# Design review: a nanobody against a ribbon-helix-helix protein

The starting design is a nanobody (VHH) that sits on a largely helical surface of a ribbon-helix-helix domain-containing protein from Acetobacteraceae. All structures and binding outcomes here are computed, with no experiment behind them.

Target sequence: MCNLLQGRDPADFAQTSRSVRLSGRSTSVRLERVFWDALGEIATAEGVSVPRLIALLHDEAEDWFGDIDNLASLLRAACILYRRRSP

Starting design: EVQLVESGGGLVQPGGSLTLSCAASGFVSNIIGWAWYRQAPGKKRELVAGIFLLGIKDYMDSVKGRFTISRDNAKNSVYLQMNSLRAEDTAVYYCAALIRFSSDKRERKLYWGQGTLVTVSS

Predicted starting complex, target first:
Amino acid sequence: MCNLLQGRDPADFAQTSRSVRLSGRSTSVRLERVFWDALGEIATAEGVSVPRLIALLHDEAEDWFGDIDNLASLLRAACILYRRRSP
Amino acid sequence: EVQLVESGGGLVQPGGSLTLSCAASGFVSNIIGWAWYRQAPGKKRELVAGIFLLGIKDYMDSVKGRFTISRDNAKNSVYLQMNSLRAEDTAVYYCAALIRFSSDKRERKLYWGQGTLVTVSS
């Protein structure tokens, strides 16, 4: 049977890390390429850079919910929820 | 000083509908997000629905499909449309707003309304 993963480049699923500054500190964020692509699309639609988008999402989540245990999980959720938002 | 003013609460029968409204009084430069919370007697305050940065909406599981949050930026207002109301939805409902003031400090502040009572009873 067809397998979603057959024939795909293993690098498509590899996590890559990028540094972002949050509250004056450099933080490493590891995400799969598909999520980096999604963040890039959101950032373009919102007129900001990807690092700025990450900081905005992180800061808002802290204001509502307190400390963020897993920034990568927050960002993955935001990518999915952004695509599901109603106008 | 910014104040949030809720309205629209009241007594309604099970299966009924209500629309809650909340407006920020005074001039604000940027409302980043809105949320509705509720608190039933003897229970912790819980998030019901929110509109967050980027227009992302999220709801607690028990209200999905029944409640709809929306905003009107021109009126600095948020709404909660509550359909198919149940007895367990009885609570005081509070609006909350995360507001960013135009300044170099980039200060953000969370504001709360005083609450509006919703009672769902036969």
């Amino acid at each position: 049977m067809c397998n979603l993963l057959q024939g795909r480049d293993p690098a498509d699923f590899a996590q890559t890390s990028r540094s972002v500054r949050l509250s004056g500190r450099s933080t490493s964020v590891r995400l799969e390429r598909v999520f980096w692509d999604a963040l890039g699309e959101i950032a373009t639609a919102e007129g900001v850079s990807v690092p700025r988008l990450i900081a905005l999402l992180h800061d808002e989540a802290e204001d509502w919910f307190g400390d963020i245990d897993n920034l990568a999980s927050l960002l993955r959720a935001a990518c999915i929820l952004y695509r599901r938002r109603s106008p | 000083e910014v104040q949030l003013v809720e309205s629209g609460g009241g007594l309604v029968q099970p299966g009924g509908s209500l629309t809650l409204s909340c407006a920020a009084s005074g001039f604000v430069s940027n409302i980043i997000g809105w949320a509705w919370y509720r608190q039933a007697p003897g229970k912790k305050r819980e998030l019901v629905a929110g509109i967050f940065l980027l227009g992302i909406k999220d709801y607690m599981d028990s209200v999905k499909g029944r409640f709809t949050i929306s905003r009107d930026n021109a009126k600095n207002s948020v709404y909660l449309q509550m359909n198919s109301l149940r007895a367990e939805d009885t609570a005081v409902y509070y609006c909350a707003a995360l507001i960013r003031f135009s300044s170099d400090k980039r200060e953000r502040k969370l504001y709360w309304g005083q609450g509006t009572l919703v009672t769902v009873s036969s």

Residues are numbered sequentially along each chain, not by an antibody scheme. The binder surrounds target W64 with A35 from CDR1, F52 from CDR2, and A96, L98 and L110 from CDR3. Binder F52 and framework L47 meet target F65. Further along CDR2, L53 lies against target L56, L54 against target E46 and Y82, and I56 against target A78, L81 and Y82. In CDR3, R108 rests on target D59 and forms a salt bridge with target D63.

Each mutant is built on and compared with the template, meaning the best design so far. Mutations always refer to the binder.

## F52R

Once F52R is introduced, the nanobody becomes a weaker predicted binder. The template's phenylalanine lies against target W64 and F65, whereas the mutant cannot be placed reliably. A flexible, charged arginine is probably a poor substitute in this cluster of aromatic rings.

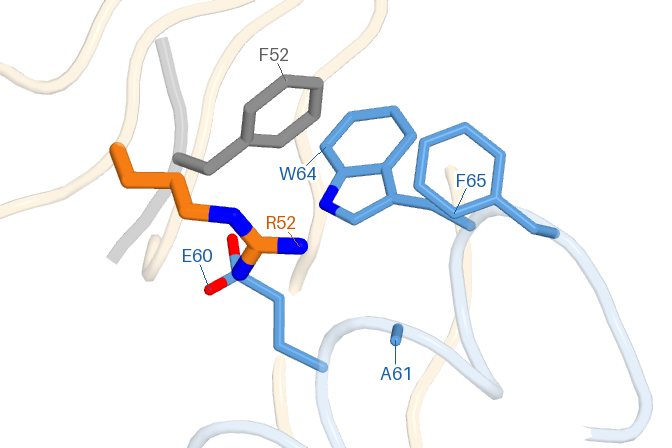
F52R overlaid on the template's pose near target E60, W64 and F65, with the old side chain gray, the new one orange and target residues blue. Each close-up shows one of several predicted models, with close polar atoms joined by dashes; some don't hold up in repeat predictions, and the text doesn't count them.

## L54N+L98H

The L54N+L98H mutant shows reduced predicted binding. It replaces the CDR2 leucine touching target E46 and Y82, and the CDR3 leucine touching target D63 and W64, with more polar residues. No dependable pose emerges. Lost hydrophobic packing is a plausible cause, but the two effects cannot be separated.

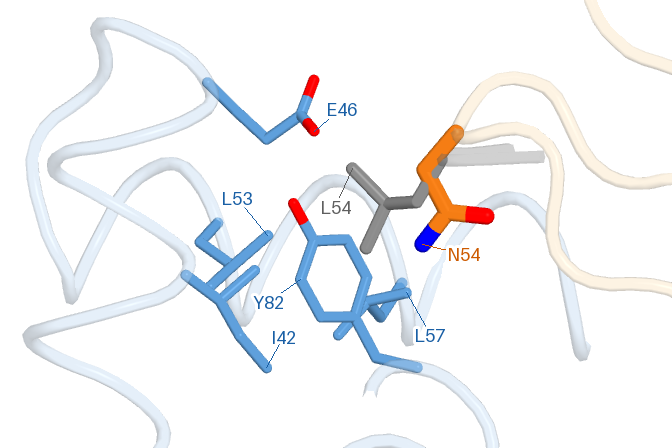
L54N overlaid on the template's pose, with target E46, L53, L57 and Y82.

## L98G

The modelled grip of the L98G mutant loosens. Glycine removes the whole side chain that covers target D63 and W64, and the binding position becomes uncertain. The leucine evidently matters by itself, perhaps through both packing and restraint of CDR3.

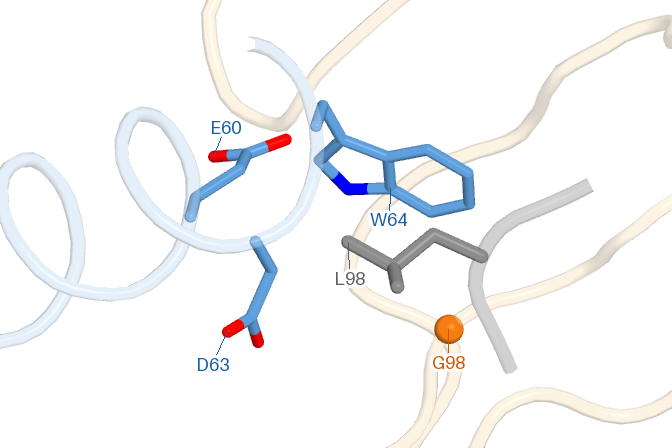
L98G beside target E60, D63 and W64.

## L53K+I56Y

For L53K+I56Y, the computed binding verdict is unfavorable. In the template, binder L53 touches target L56 and makes a backbone hydrogen bond to target E60, while binder I56 fits against target A78, L81 and Y82. The mutant has no trustworthy pose to compare. Tyrosine may be too bulky, or lysine may fit poorly despite the nearby acid.

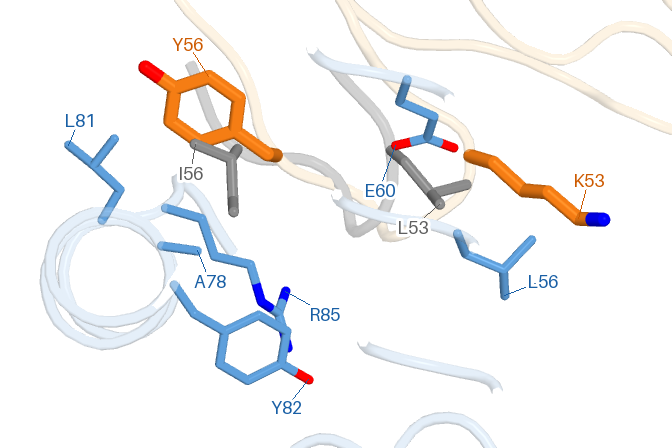
L53K+I56Y with target L56, E60, A78, L81 and Y82.

## A35K+R106E

With A35K+R106E in place, the nanobody is expected to bind more weakly. Binder A35 sits against target W64, while R106 in CDR3 has no consistent partner on the target. The mutant's placement is unresolved. Crowding a long, charged lysine against the tryptophan is a likely problem, though the charge reversal could also contribute.

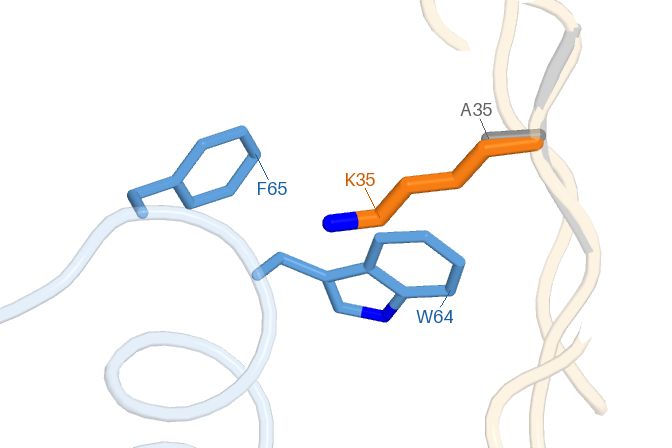
A35K overlaid on the template's pose beside target W64 and F65.

## L54F

The L54F mutant shows greatly improved predicted binding. Phenylalanine keeps this CDR2 position's contacts with target E46 and Y82 and also reaches target L53 and L57. The larger ring appears to fill a hydrophobic recess that leucine only partly occupies. This mutant becomes the template.

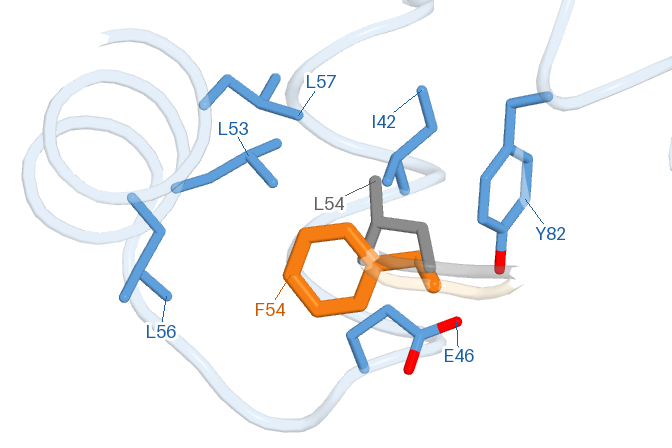
L54F among target I42, E46, L53, L56, L57 and Y82.

## A35V

The predicted grip of the A35V mutant loosens. Valine touches target W64 just as alanine does, so the contacts alone do not explain the loss. Its branched side chain may be too large for the space between CDR1 and the ring, which would also fit the earlier mutant containing A35K. The template keeps alanine.

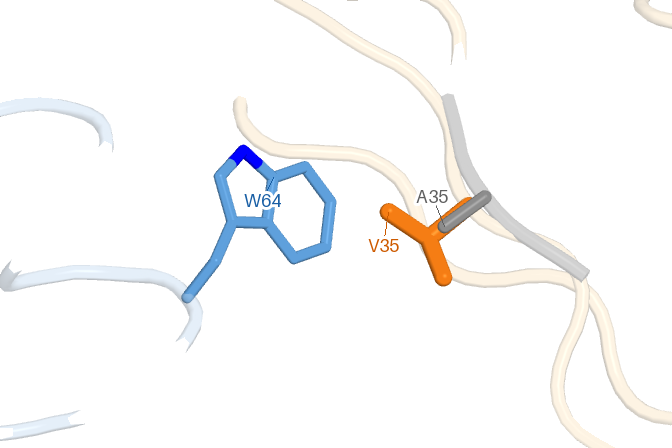
A35V next to target W64.

## L53Q

Looking at L53Q, the predicted binding verdict is favorable. Glutamine preserves the packing against target L56 and the backbone hydrogen bond to target E60. It adds hydrogen bonds to the target's L56 backbone and to E60, and lies against that glutamate too. Nearby, binder F54 gains contact with target L56, and binder L98 with target E60.

A neutral amide seems well suited to this boundary between hydrophobic and acidic surfaces, since it can pack while offering hydrogen bonds that leucine's side chain cannot. L53Q joins L54F in the template.

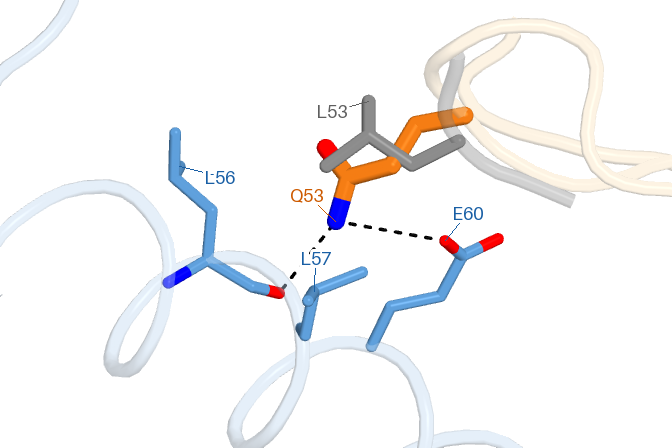
L53Q with target L56, L57 and E60.

## K57Q

Once K57Q is introduced, predicted binding is neither appreciably tighter nor weaker. Lysine and glutamine both merely graze target L81, suggesting that this CDR2 position is peripheral. A backbone hydrogen bond appears between binder F54 and target R85 without a clear benefit, and the template stays unchanged.

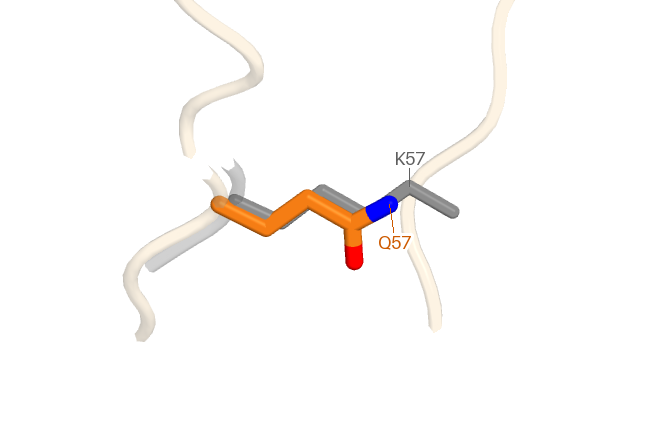
K57Q, with no target residue close enough to be drawn.

## F52I

The F52I mutant shows sharply reduced binding in the prediction. In this template, F52 contacts target E60 as well as W64 and F65; with isoleucine, no convincing complex forms. Hydrophobicity alone seems insufficient, probably because a short, branched chain cannot reproduce the ring's broad, flat face.

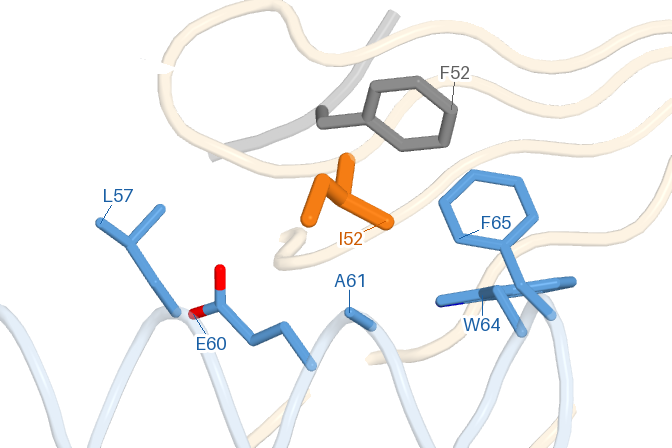
F52I among target L57, E60, A61, W64 and F65.

## G55Q+A96Y

The computed grip of the G55Q+A96Y mutant loosens greatly. In the template, G55 in CDR2 only brushes target R85, while A96 in CDR3 lies directly against target W64. The mutant cannot be positioned with confidence. Tyrosine may take up room that the tryptophan needs, but a cost from replacing glycine cannot be excluded.

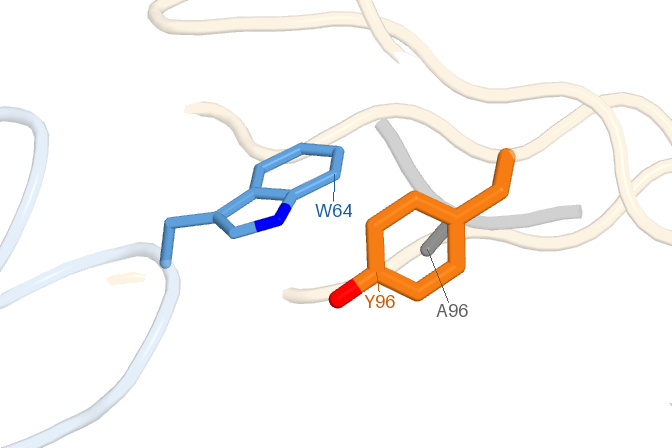
A96Y beside target W64.

## F52W+G55A

For F52W+G55A, the modelled binding verdict is strongly unfavorable. Tryptophan retains the contacts with target E60, W64 and F65, and alanine, like glycine, skims target R85. Binder I56 loses target A78, a small change that hardly explains so large a decline. The bigger ring or reduced backbone freedom might shift CDR2, but neither mutation is tested alone.

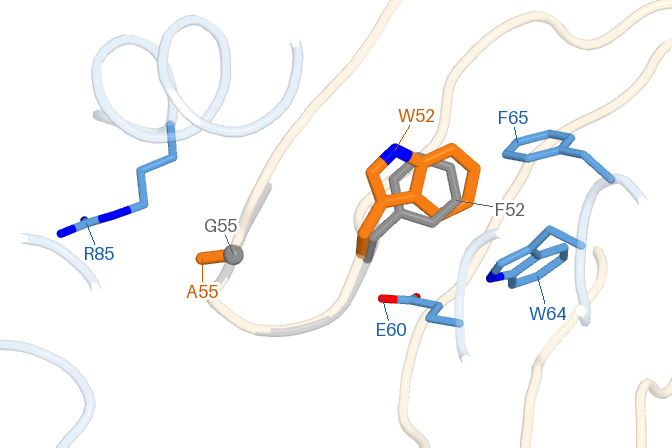
F52W+G55A with target E60, W64, F65 and R85.

## I32K

Introducing I32K makes the nanobody a weaker predicted binder. The CDR1 isoleucine rests against target E60, whereas lysine scarcely reaches it, and binder L98 also loses its contact with that glutamate. No salt bridge appears in exchange. This position seems to contribute through shape, even though its partner is charged.

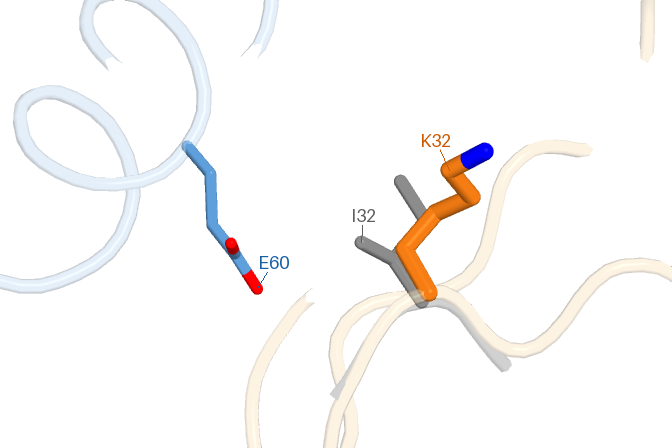
I32K beside target E60.

## A96L

The A96L mutant shows much poorer predicted binding. Alanine fits against target W64, but leucine leaves the complex without a reliable arrangement. Since both residues are hydrophobic, size is the likely problem. The same crowding could be enough to account for G55Q+A96Y.

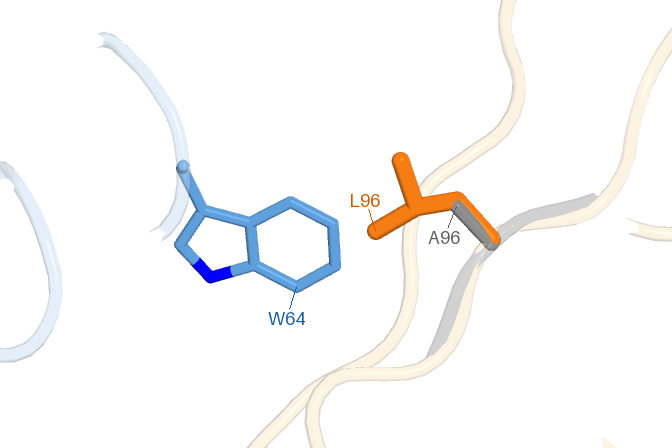
A96L overlaid on the template's pose next to target W64.

## G55D+K57Q

The predicted grip of the G55D+K57Q mutant tightens. Binder positions 55 and 57 keep their glancing contacts with target R85 and L81, respectively, and both now brush target S86. Binder F54 gains a backbone hydrogen bond to target R85, while packing is lost between binder Q53 and target L56 and between binder I56 and target A78.

K57Q alone produces the same hydrogen bond on the same template with a neutral result. The benefit therefore points to G55D, either by itself or in cooperation with Q57. Aspartate may complement the positive charge of target R85, although no salt bridge is seen. Both mutations enter the template.

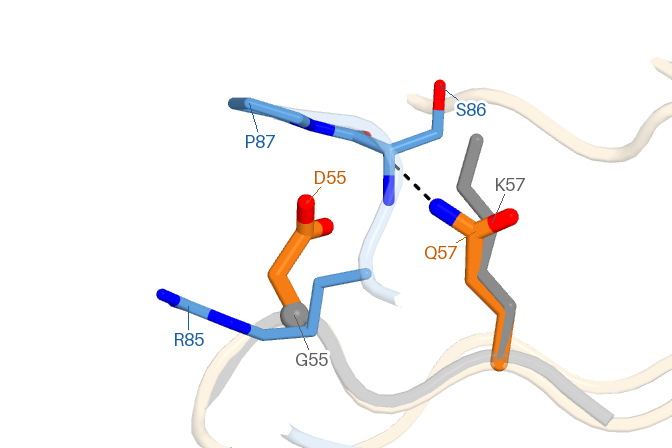
G55D+K57Q near target R85, S86 and P87.

## I56V

Looking at I56V, the computed binding verdict is unfavorable. Both residues touch target L81 and Y82, so no lost partner explains the result. Valine is a carbon smaller and may fill the space between CDR2 and this hydrophobic patch less snugly. Isoleucine stays.

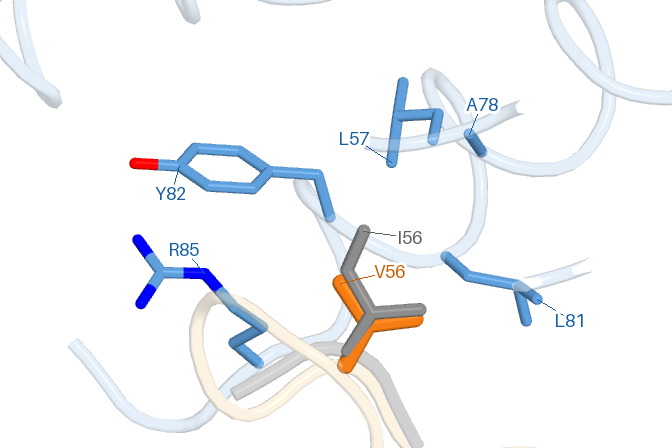
I56V with target L57, A78, L81, Y82 and R85.

## F52I with D55 and Q57 present

Once F52I is introduced into the updated template, the nanobody becomes a far weaker predicted binder. The ring that meets target E60, W64 and F65 is gone, and the pose is again uncertain. The improvement elsewhere in CDR2 apparently cannot compensate.

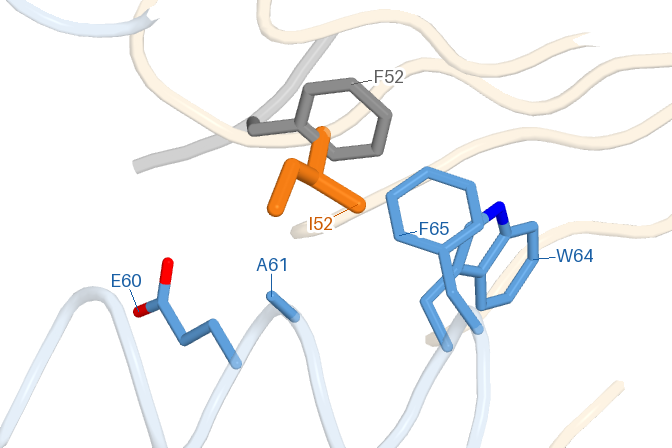
F52I beside target E60, A61, W64 and F65.

## F52I+D55L

The F52I+D55L mutant shows severely reduced predicted binding. It gives up the ring against target E60, W64 and F65 along with the aspartate near target R85 and S86, and no credible pose results. F52I alone already causes a large loss, so this says little about leucine at binder position 55.

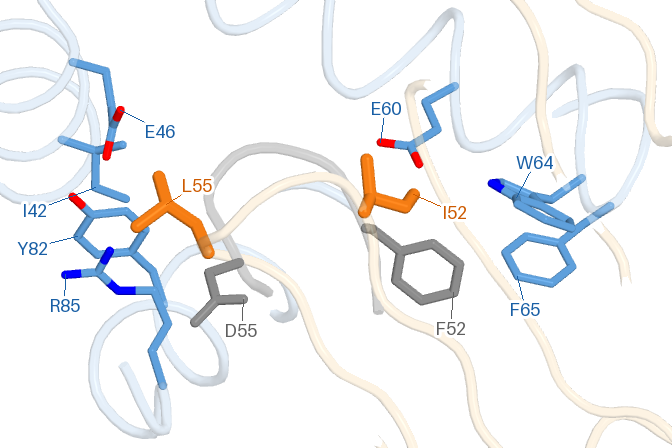
F52I+D55L overlaid on the template's pose, with target E60, W64, F65, Y82 and R85.

## L110W

The modelled grip of the L110W mutant loosens drastically. The CDR3 leucine forms part of the enclosure around target W64, and its replacement leaves the binder without a well-defined position. Although tryptophans can stack, there is probably too little room here for another large ring. The template keeps leucine.

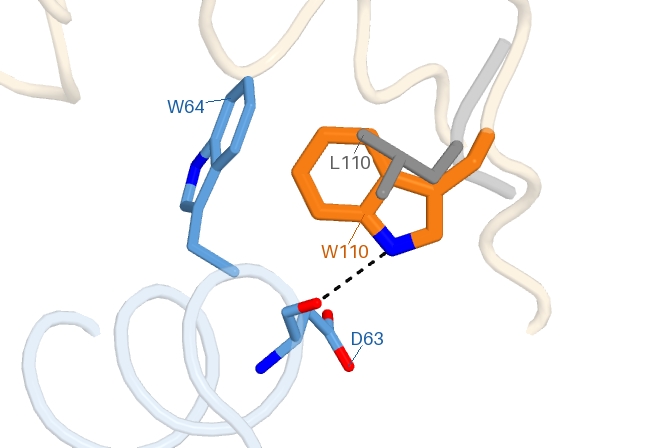
L110W next to target D63 and W64.

## The final design: L53Q+L54F+G55D+K57Q

The best design carries L53Q+L54F+G55D+K57Q, all in CDR2. It is predicted to bind far better than the starting design, and its interface is modelled with confidence.

Final sequence: EVQLVESGGGLVQPGGSLTLSCAASGFVSNIIGWAWYRQAPGKKRELVAGIFQFDIQDYMDSVKGRFTISRDNAKNSVYLQMNSLRAEDTAVYYCAALIRFSSDKRERKLYWGQGTLVTVSS

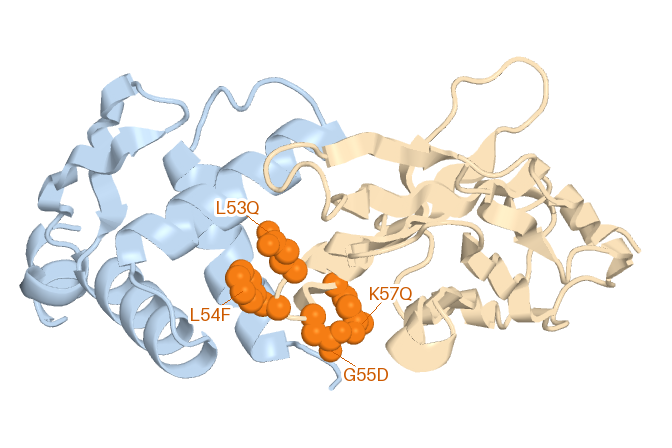
The whole final complex, with the target pale blue, the binder pale orange and the side chains of L53Q+L54F+G55D+K57Q as orange spheres.

## What this target wants from a binder

The predictions favor a close-fitting enclosure around target W64: small alanines at binder positions 35 and 96, leucines at 98 and 110, and phenylalanine at 52, which joins framework L47 against target F65. On the neighboring hydrophobic surface, they favor phenylalanine at binder position 54, reaching target L53, L56, L57 and Y82, and isoleucine over valine at 56, against target L81 and Y82.

Around target E60, the preferred binder residues are a hydrogen-bonding glutamine at 53 and a nonpolar isoleucine at 32. Near target R85, aspartate at binder position 55 is favored with Q57 present. Binder R108 keeps its salt bridge to target D63, and binder D58 rests on target L81, but these positions, like L47, are untested.

The predictions argue against adding bulk at binder positions 35, 96 or 110, replacing F52, trimming the side chains at 56 or 98, and placing lysine at 32 simply because an acid is nearby. They favor preserving the fit around target W64 while matching CDR2 to the hydrophobic and polar surfaces beside it.